Tuning a nanobody against dTTP/UTP pyrophosphatase

We begin with a nanobody that sits across a helix, a pair of strands and the neighbouring loops of dTTP/UTP pyrophosphatase from the TACK group. None of the binders here has been made or tested, so every structure and outcome is computed.

The target: MDEKIIILVSSSPRRSEILKKFKFKYKTLTPKIEEEIEGDPIEVVKRNAKKKVLDNLNTDLLGLYVGVDTIVYIDGKIIGKPKSLEEAREILRKLSGKKHKVISGIYIYDNIRGIEKFSYIETEVKLKELSEKELEWYVSTGEPMDAAGGYKIQGLGGLFIEWINGDYYNVVGLPINKLYNMIMELGLNPMEFMENNL

The starting nanobody: QVQLQESGGGLVQPGGSLRLSCAASGLTVSTNTVSWYRQAPGKERELVATTIPIDDHTQYADSVKGRFTISRDNAKNTVSLQMNSLKPEDTAVYYCNLLYNSGGRATKYWGQGTQVTVSS

Here is the predicted structure of the unmutated complex.
Amino acid sequence: MDEKIIILVSSSPRRSEILKKFKFKYKTLTPKIEEEIEGDPIEVVKRNAKKKVLDNLNTDLLGLYVGVDTIVYIDGKIIGKPKSLEEAREILRKLSGKKHKVISGIYIYDNIRGIEKFSYIETEVKLKELSEKELEWYVSTGEPMDAAGGYKIQGLGGLFIEWINGDYYNVVGLPINKLYNMIMELGLNPMEFMENNL
Amino acid sequence: QVQLQESGGGLVQPGGSLRLSCAASGLTVSTNTVSWYRQAPGKERELVATTIPIDDHTQYADSVKGRFTISRDNAKNTVSLQMNSLKPEDTAVYYCNLLYNSGGRATKYWGQGTQVTVSS
Repeated sequence: MDEKIIILVSSSPRRSEILKKFKFKYKTLTPKIEEEIEGDPIEVVKRNAKKKVLDNLNTDLLGLYVGVDTIVYIDGKIIGKPKSLEEAREILRKLSGKKHKVISGIYIYDNIRGIEKFSYIETEVKLKELSEKELEWYVSTGEPMDAAGGYKIQGLGGLFIEWINGDYYNVVGLPINKLYNMIMELGLNPMEFMENNL
Repeated sequence: QVQLQESGGGLVQPGGSLRLSCAASGLTVSTNTVSWYRQAPGKERELVATTIPIDDHTQYADSVKGRFTISRDNAKNTVSLQMNSLKPEDTAVYYCNLLYNSGGRATKYWGQGTQVTVSS
């Protein structure tokens, strides 16, 4: 009966916290994949999300395996996590005062029924023009180092977001509405994947 | 009615090679996930390698990466495990496992196992 569980293949605490916030029943697996950052952005998030899941299937753990990959895309380039404080500065200068896209791919493999589904979502984000003081302060907090694009909308980086056009949770790292709809499109009831004791 | 039959085990010196084969009847390997597991005496069964029908994707335990290769032969309805550079730590009974998906259920089928012994 209790085969209705999300198996999130992600090392991101933000993604699991979103699942928990919406009361999903879930377990997490740590992915074994190196992220690819070259090529068409939709194909990049698809390959990365799919590979996370397929590399971590466990026939002894039945459920709905979910992989997510999230990138920042500006001026024809994919922007990953900063590898150094200097790179964080360069990324933030590139995004400053401009619009960029946050693109997530979601890959689902239902290992009970043996079926797969992929979808993606884009969200447009506008940063305010950052002063040099603001940029140096934000980099000094260390927050940029564990986020694609060098900022967290849910953290201190939220001070610098002028607006978004799309899904807030996509910008955080897990487009929960898209996931919810994908479960329905698979012919499943998403409420069965949620905790009964709210 | 569903049967999985492993073959190819044996005694081999360290550094040697063996090729295990898993022949399926009653179900096809082309549309189902097939895995090799192993169990050494006194240890829990562990996953060694998996092949899934989606893009013939393969995965391996870290302890065997680069040494073992899993492959399908859909015409013979078999899955093989090529094991190279064998170490004494690879000594175990190796089991073939097929995960069959039907009607909202997942059913596991197991072979009887084949012994691999790597003696120094």

In CDR2, I52 rests on target L54 and L57, I54 lies against target Y109 and E116, and D55 forms a salt bridge with target K50. The nanobody's H57 and Q59 add hydrogen bonds near the end of the helix. In CDR3, N101 and A106 meet the loop around target I112. Framework Y37 joins CDR3's L99 and K108 around target T59, and that lysine also pairs with target D60. We compare each mutant with the best design so far, which we call the reference.

1. Under I52→W, the interface is predicted to become stronger. The isoleucine in CDR2 touches target L54 and L57. Tryptophan gives up L54, keeps L57 and spreads onto target N58, T59, Y109 and N111, so its broad ring probably helps by covering more surface. Nearby, the nanobody's H57 moves its hydrogen bond from target D55 to the backbone of L54, while its Q59 and L99 each lose a contact. This mutant becomes the reference.

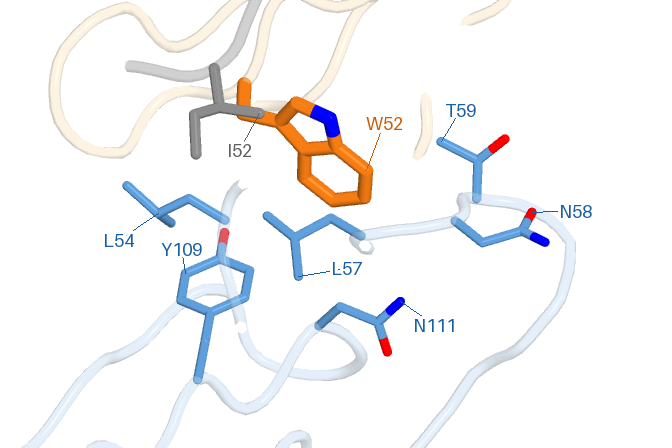
I52→W beside target L54, L57, N58, T59, Y109 and N111, with the old side chain gray, the new one orange and target residues blue. In every panel, a dashed line is a polar contact in that particular model; some don't hold up in repeat predictions, and the text doesn't count them.

2. For I54→F, predicted affinity falls far below the reference. Isoleucine at this CDR2 position fits against target L54, Y109 and E116, whereas phenylalanine keeps only Y109, and the nanobody's W52 slips off target N58. Both side chains are hydrophobic, which suggests that the trouble is shape. We keep isoleucine.

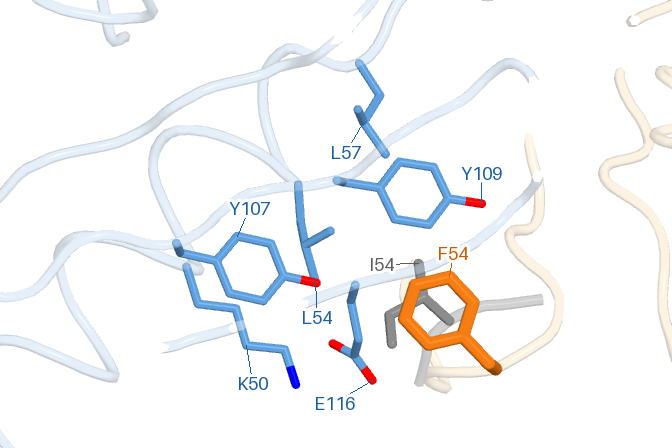
I54→F among target K50, L54, Y109 and E116.

3. Swapped into the reference, S35→N + W52→L + P53→G + R105→Y severely impairs predicted binding. The nanobody's S35, P53 and R105 only graze the target, but W52 supplies a broad contact. The mutant cannot be placed reliably, so we have no new contacts to read. Removing the ring or loosening CDR2 with glycine could hurt, though we cannot single out any substitution. All four are dropped.

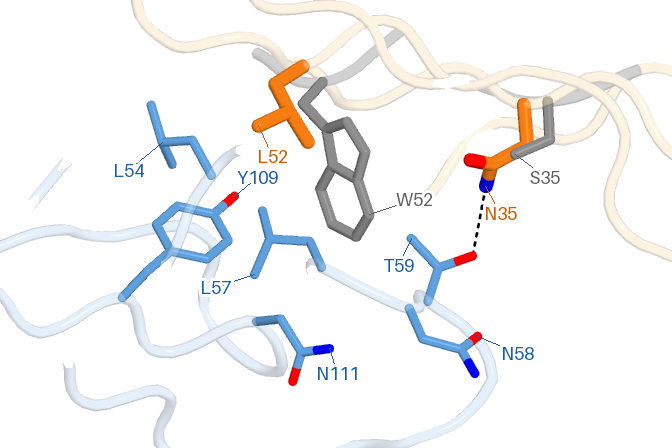
W52→L + S35→N, with target L54, L57, T59 and Y109.

4. N101→Y yields a binder predicted to be about equivalent to the reference. Asparagine in CDR3 lies against target I112 and R113 and hydrogen-bonds to the I112 backbone. Tyrosine trades that bond for wider packing, from target N111 through G114, while the nanobody's K108 loses its bond to target T59. The gains and losses may simply cancel, and the reference stands.

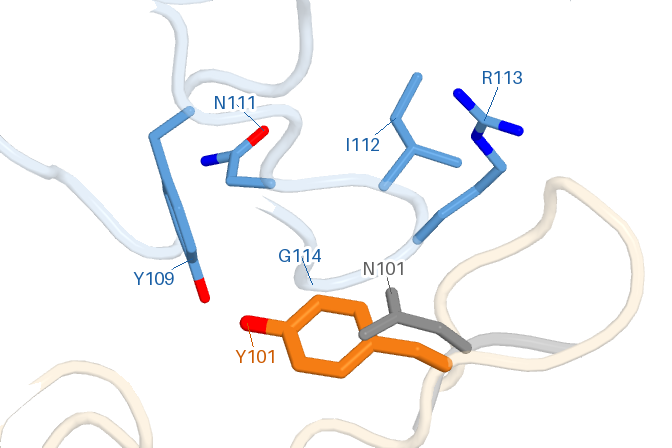
N101→Y beside target N111, I112, R113 and G114.

5. With W52→I + D56→G + Y100→S + N101→P, the modelled interface grows stronger. The restored isoleucine touches just target L57 and Y109, and proline rests on target R113 without asparagine's hydrogen bond. Nanobody positions 56 and 100 make no lasting contact before or after. Elsewhere, Y37 exchanges its bond to target T59 for packing against D60, framework L47 reaches target T59, P53 meets target G114, and I54 leaves target L54. Perhaps glycine and proline reshape the loops and reseat the nanobody, but the credit belongs to the set. We carry all four forward.

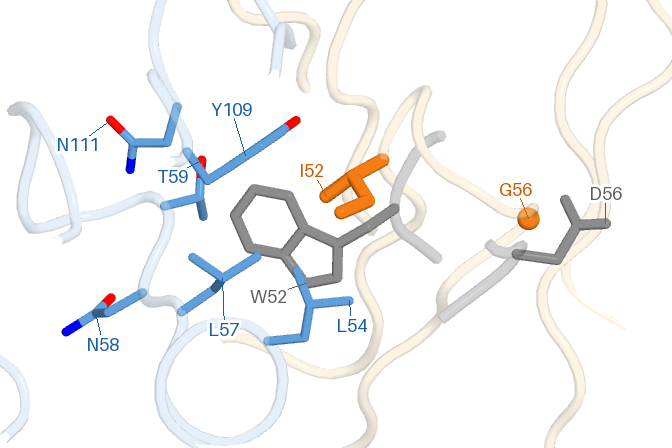
W52→I + D56→G, with target L57, N58, T59, Y109 and N111.

6. The affinity prediction for T33→D + I54→L + Q59→F + L99→M is a steep decline. In the reference, T33 sits at the edge of contact, I54 lies on target Y109 and E116, Q59 bonds to the backbone of target L54 and L57, and L99 meets target L62. No dependable bound arrangement emerges for the mutant. Phenylalanine cannot reproduce glutamine's side-chain hydrogen bonds, but that is only one possible cause. We keep none of these substitutions.

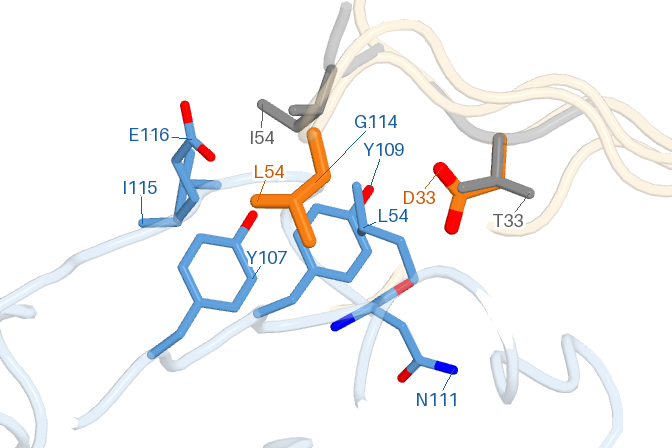
I54→L + T33→D laid onto the earlier design's pose, near target L54, Y109, N111 and E116.

7. On its own, L99→T greatly impairs computed binding. Leucine reaches from CDR3 to target L62, while the shorter, more polar threonine finds no stable partner. The framework contacts change too: L47 leaves target T59, and Y37 goes from packing against target D60 back to bonding with T59. Leucine's hydrophobic bulk may help seat this whole side of the interface, and it stays.

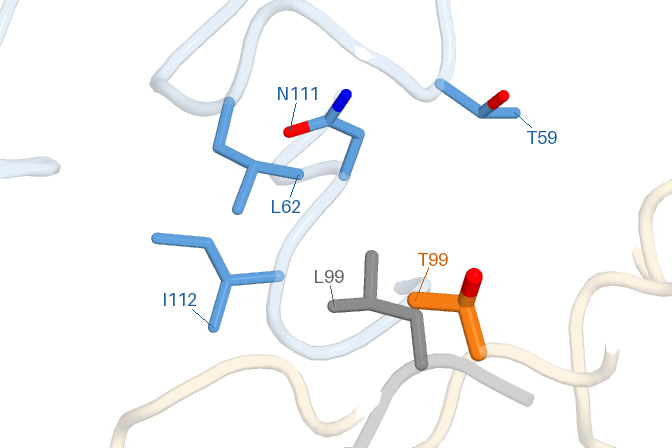
L99→T with target T59, L62, N111 and I112.

8. S102→G gives us a binder expected to roughly match the reference. Neither serine nor glycine at this CDR3 position holds a contact with the target, which probably explains why removing the side chain matters so little. We continue with serine.

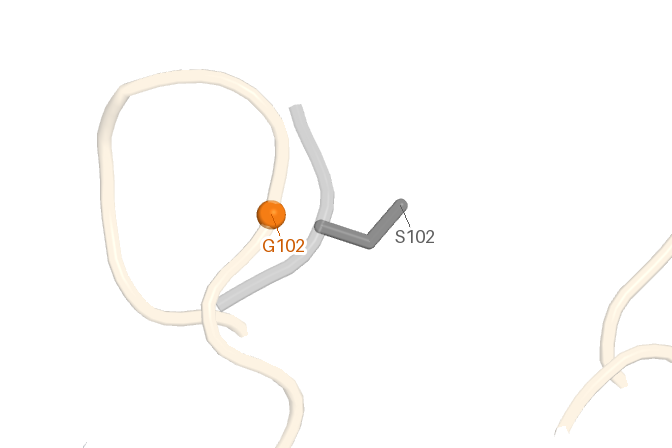
S102→G, with no target residue close enough to draw.

9. Under P53→L, the predicted interface becomes much weaker. Proline sits against target G114, and with leucine the nanobody has no well-defined position on the target. Glycine lets a partner come close to its backbone, so a compact ring may suit this spot, and proline may also hold CDR2 in shape. Proline is retained.

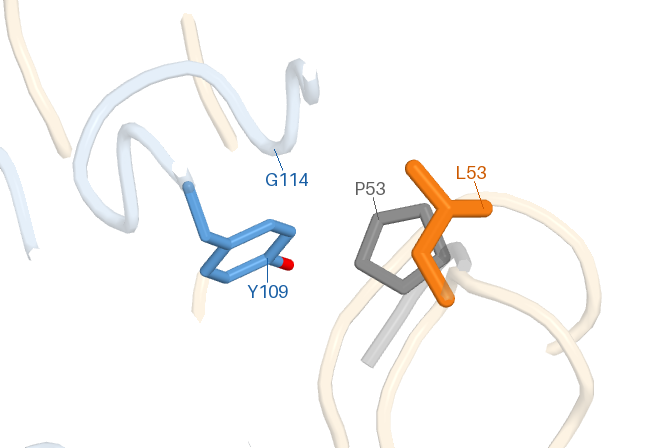
P53→L next to target Y109 and G114.

10. For T33→S, computed affinity declines from the reference. This CDR1 threonine brushes target T59, Y109 and N111, while serine, a methyl group smaller, brushes only T59. The methyl may fill a small gap, though contacts this faint offer little explanation. We stay with threonine.

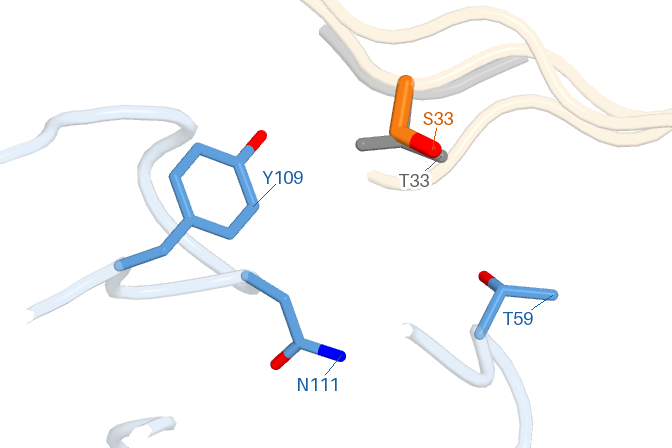
T33→S near target T59, Y109 and N111.

11. Introducing H57→I sharply reduces predicted binding. Histidine does two jobs in CDR2, lying against target L54 and hydrogen-bonding to its backbone. An isoleucine side chain cannot make that bond, which is a plausible cause, although the mutant's placement is too uncertain to inspect. The reference is unchanged.

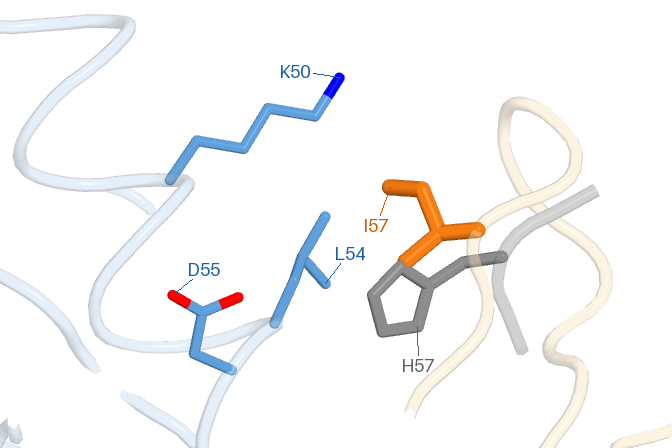
H57→I beside target K50, L54 and D55.

12. K108→R yields a binder predicted to be tighter. Lysine in CDR3 bonds to the backbone of target T59 and forms a salt bridge with target D60. Arginine keeps the backbone bond and adds another to T59, while the salt bridge disappears, as does the contact of nanobody L99 with target L62. The guanidinium group, with its several hydrogen-bond donors, seems to suit this loop well enough to outweigh those losses. This also suggests that L99's value goes beyond touching L62. The mutant is our new reference.

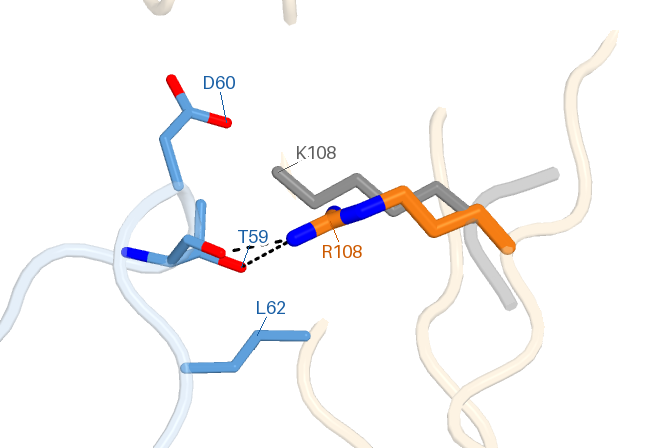
K108→R with target T59, D60 and L62.

13. With I54→Y, the interface is expected to weaken. Tyrosine keeps isoleucine's contacts with target Y109 and E116, adds packing against K50 and L54, and hydrogen-bonds to K50 and E116. But look at its CDR2 neighbours: D55 loses its salt bridge to target K50, P53 leaves target G114, and Q59 no longer rests on target L57. As with phenylalanine, an aromatic ring here appears to disturb the surrounding fit. Isoleucine remains.

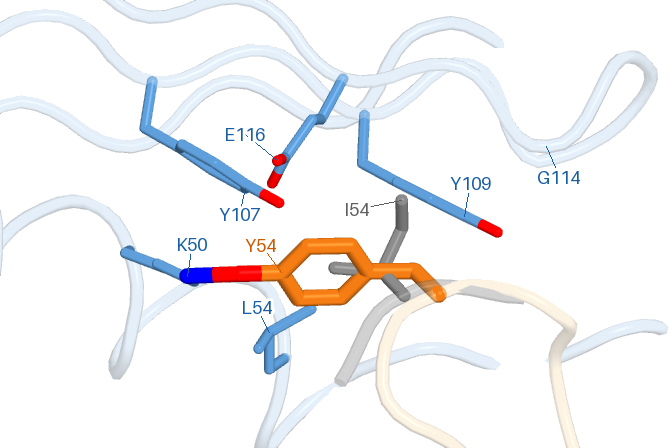
I54→Y among target K50, L54, Y109, G114 and E116.

14. The affinity prediction for H57→R is a decline from the reference. Arginine still lies against target L54, but histidine's bond to that backbone is gone. Taken with the isoleucine mutant, this suggests that the position needs a hydrogen-bonding group at just the right distance and angle. We keep histidine.

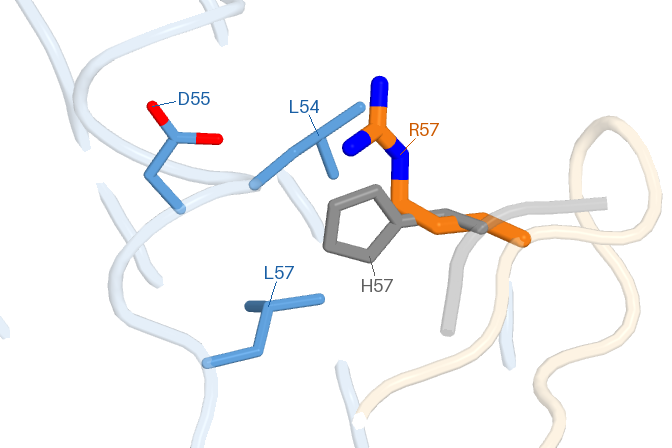
H57→R beside target L54, D55 and L57.

15. Swapped into the reference, R108→L badly impairs modelled binding. Arginine holds target T59 through hydrogen bonds that a leucine side chain cannot offer, and the mutant settles into no convincing complex. A hydrocarbon is probably a poor partner for this polar stretch of loop, so arginine stays.

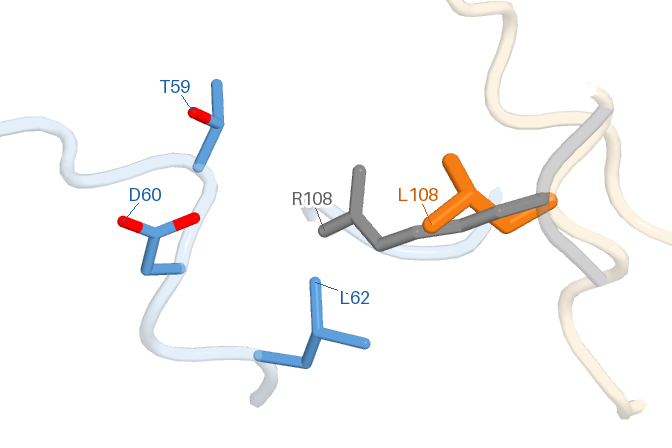
R108→L with target T59, D60 and L62.

16. T31→D + I54→V + D55→V + T107→N yields a binder predicted to be looser. Valine at nanobody position 54 still touches target Y109 and E116, but valine at 55 forfeits the salt bridge with target K50. Position 31 loses a faint contact with target R113, position 107 remains unengaged, and Y37 stops packing against target D60. The salt bridge is a reasonable suspect, though no mutant isolates it. We discard the set.

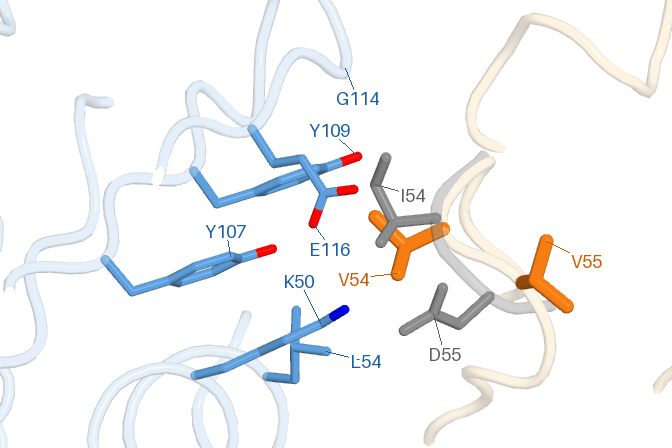
I54→V + D55→V near target K50, L54, Y109 and E116.

The best design is therefore mutant 12, which is predicted to bind far better than the starting nanobody. It carries D56→G + Y100→S + N101→P + K108→R, with position 52 back at isoleucine.

Its sequence: QVQLQESGGGLVQPGGSLRLSCAASGLTVSTNTVSWYRQAPGKERELVATTIPIDGHTQYADSVKGRFTISRDNAKNTVSLQMNSLKPEDTAVYYCNLLSPSGGRATRYWGQGTQVTVSS

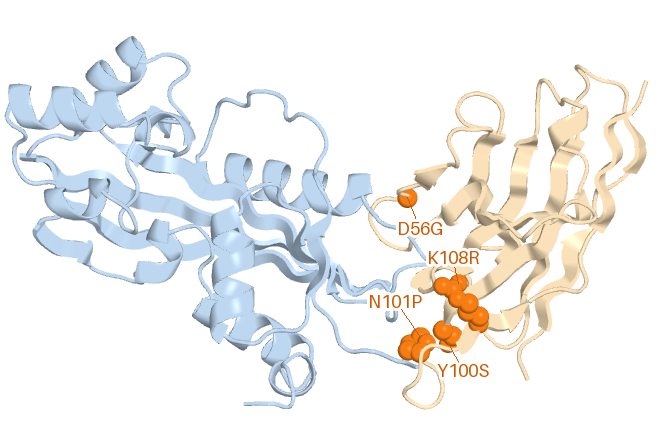
The whole final complex, with the target pale blue, the nanobody pale orange and the side chains that differ from the start as orange spheres.

So what does this target want? In CDR2, the predictions favor compact hydrophobic residues against the strands, with P53 on target G114 and I54 on target Y109 and E116. Position 52 covers target L57 and Y109, where tryptophan helps in the starting design and isoleucine serves in the final one. Beside that patch, H57 and Q59 bond to the target's backbone, and an acidic D55 pairs with target K50.

Around target T59 and D60, the predictions favor a hydrogen-bonding arginine at 108, supported by framework Y37 and L47, with leucine kept at 99 and threonine at 33. The small P101 and A106 cover target R113 and I112. The predictions argue against aromatic rings at nanobody position 54, leucine at 53 or 108, threonine at 99, and replacements for H57 that lose its bond to the target's backbone.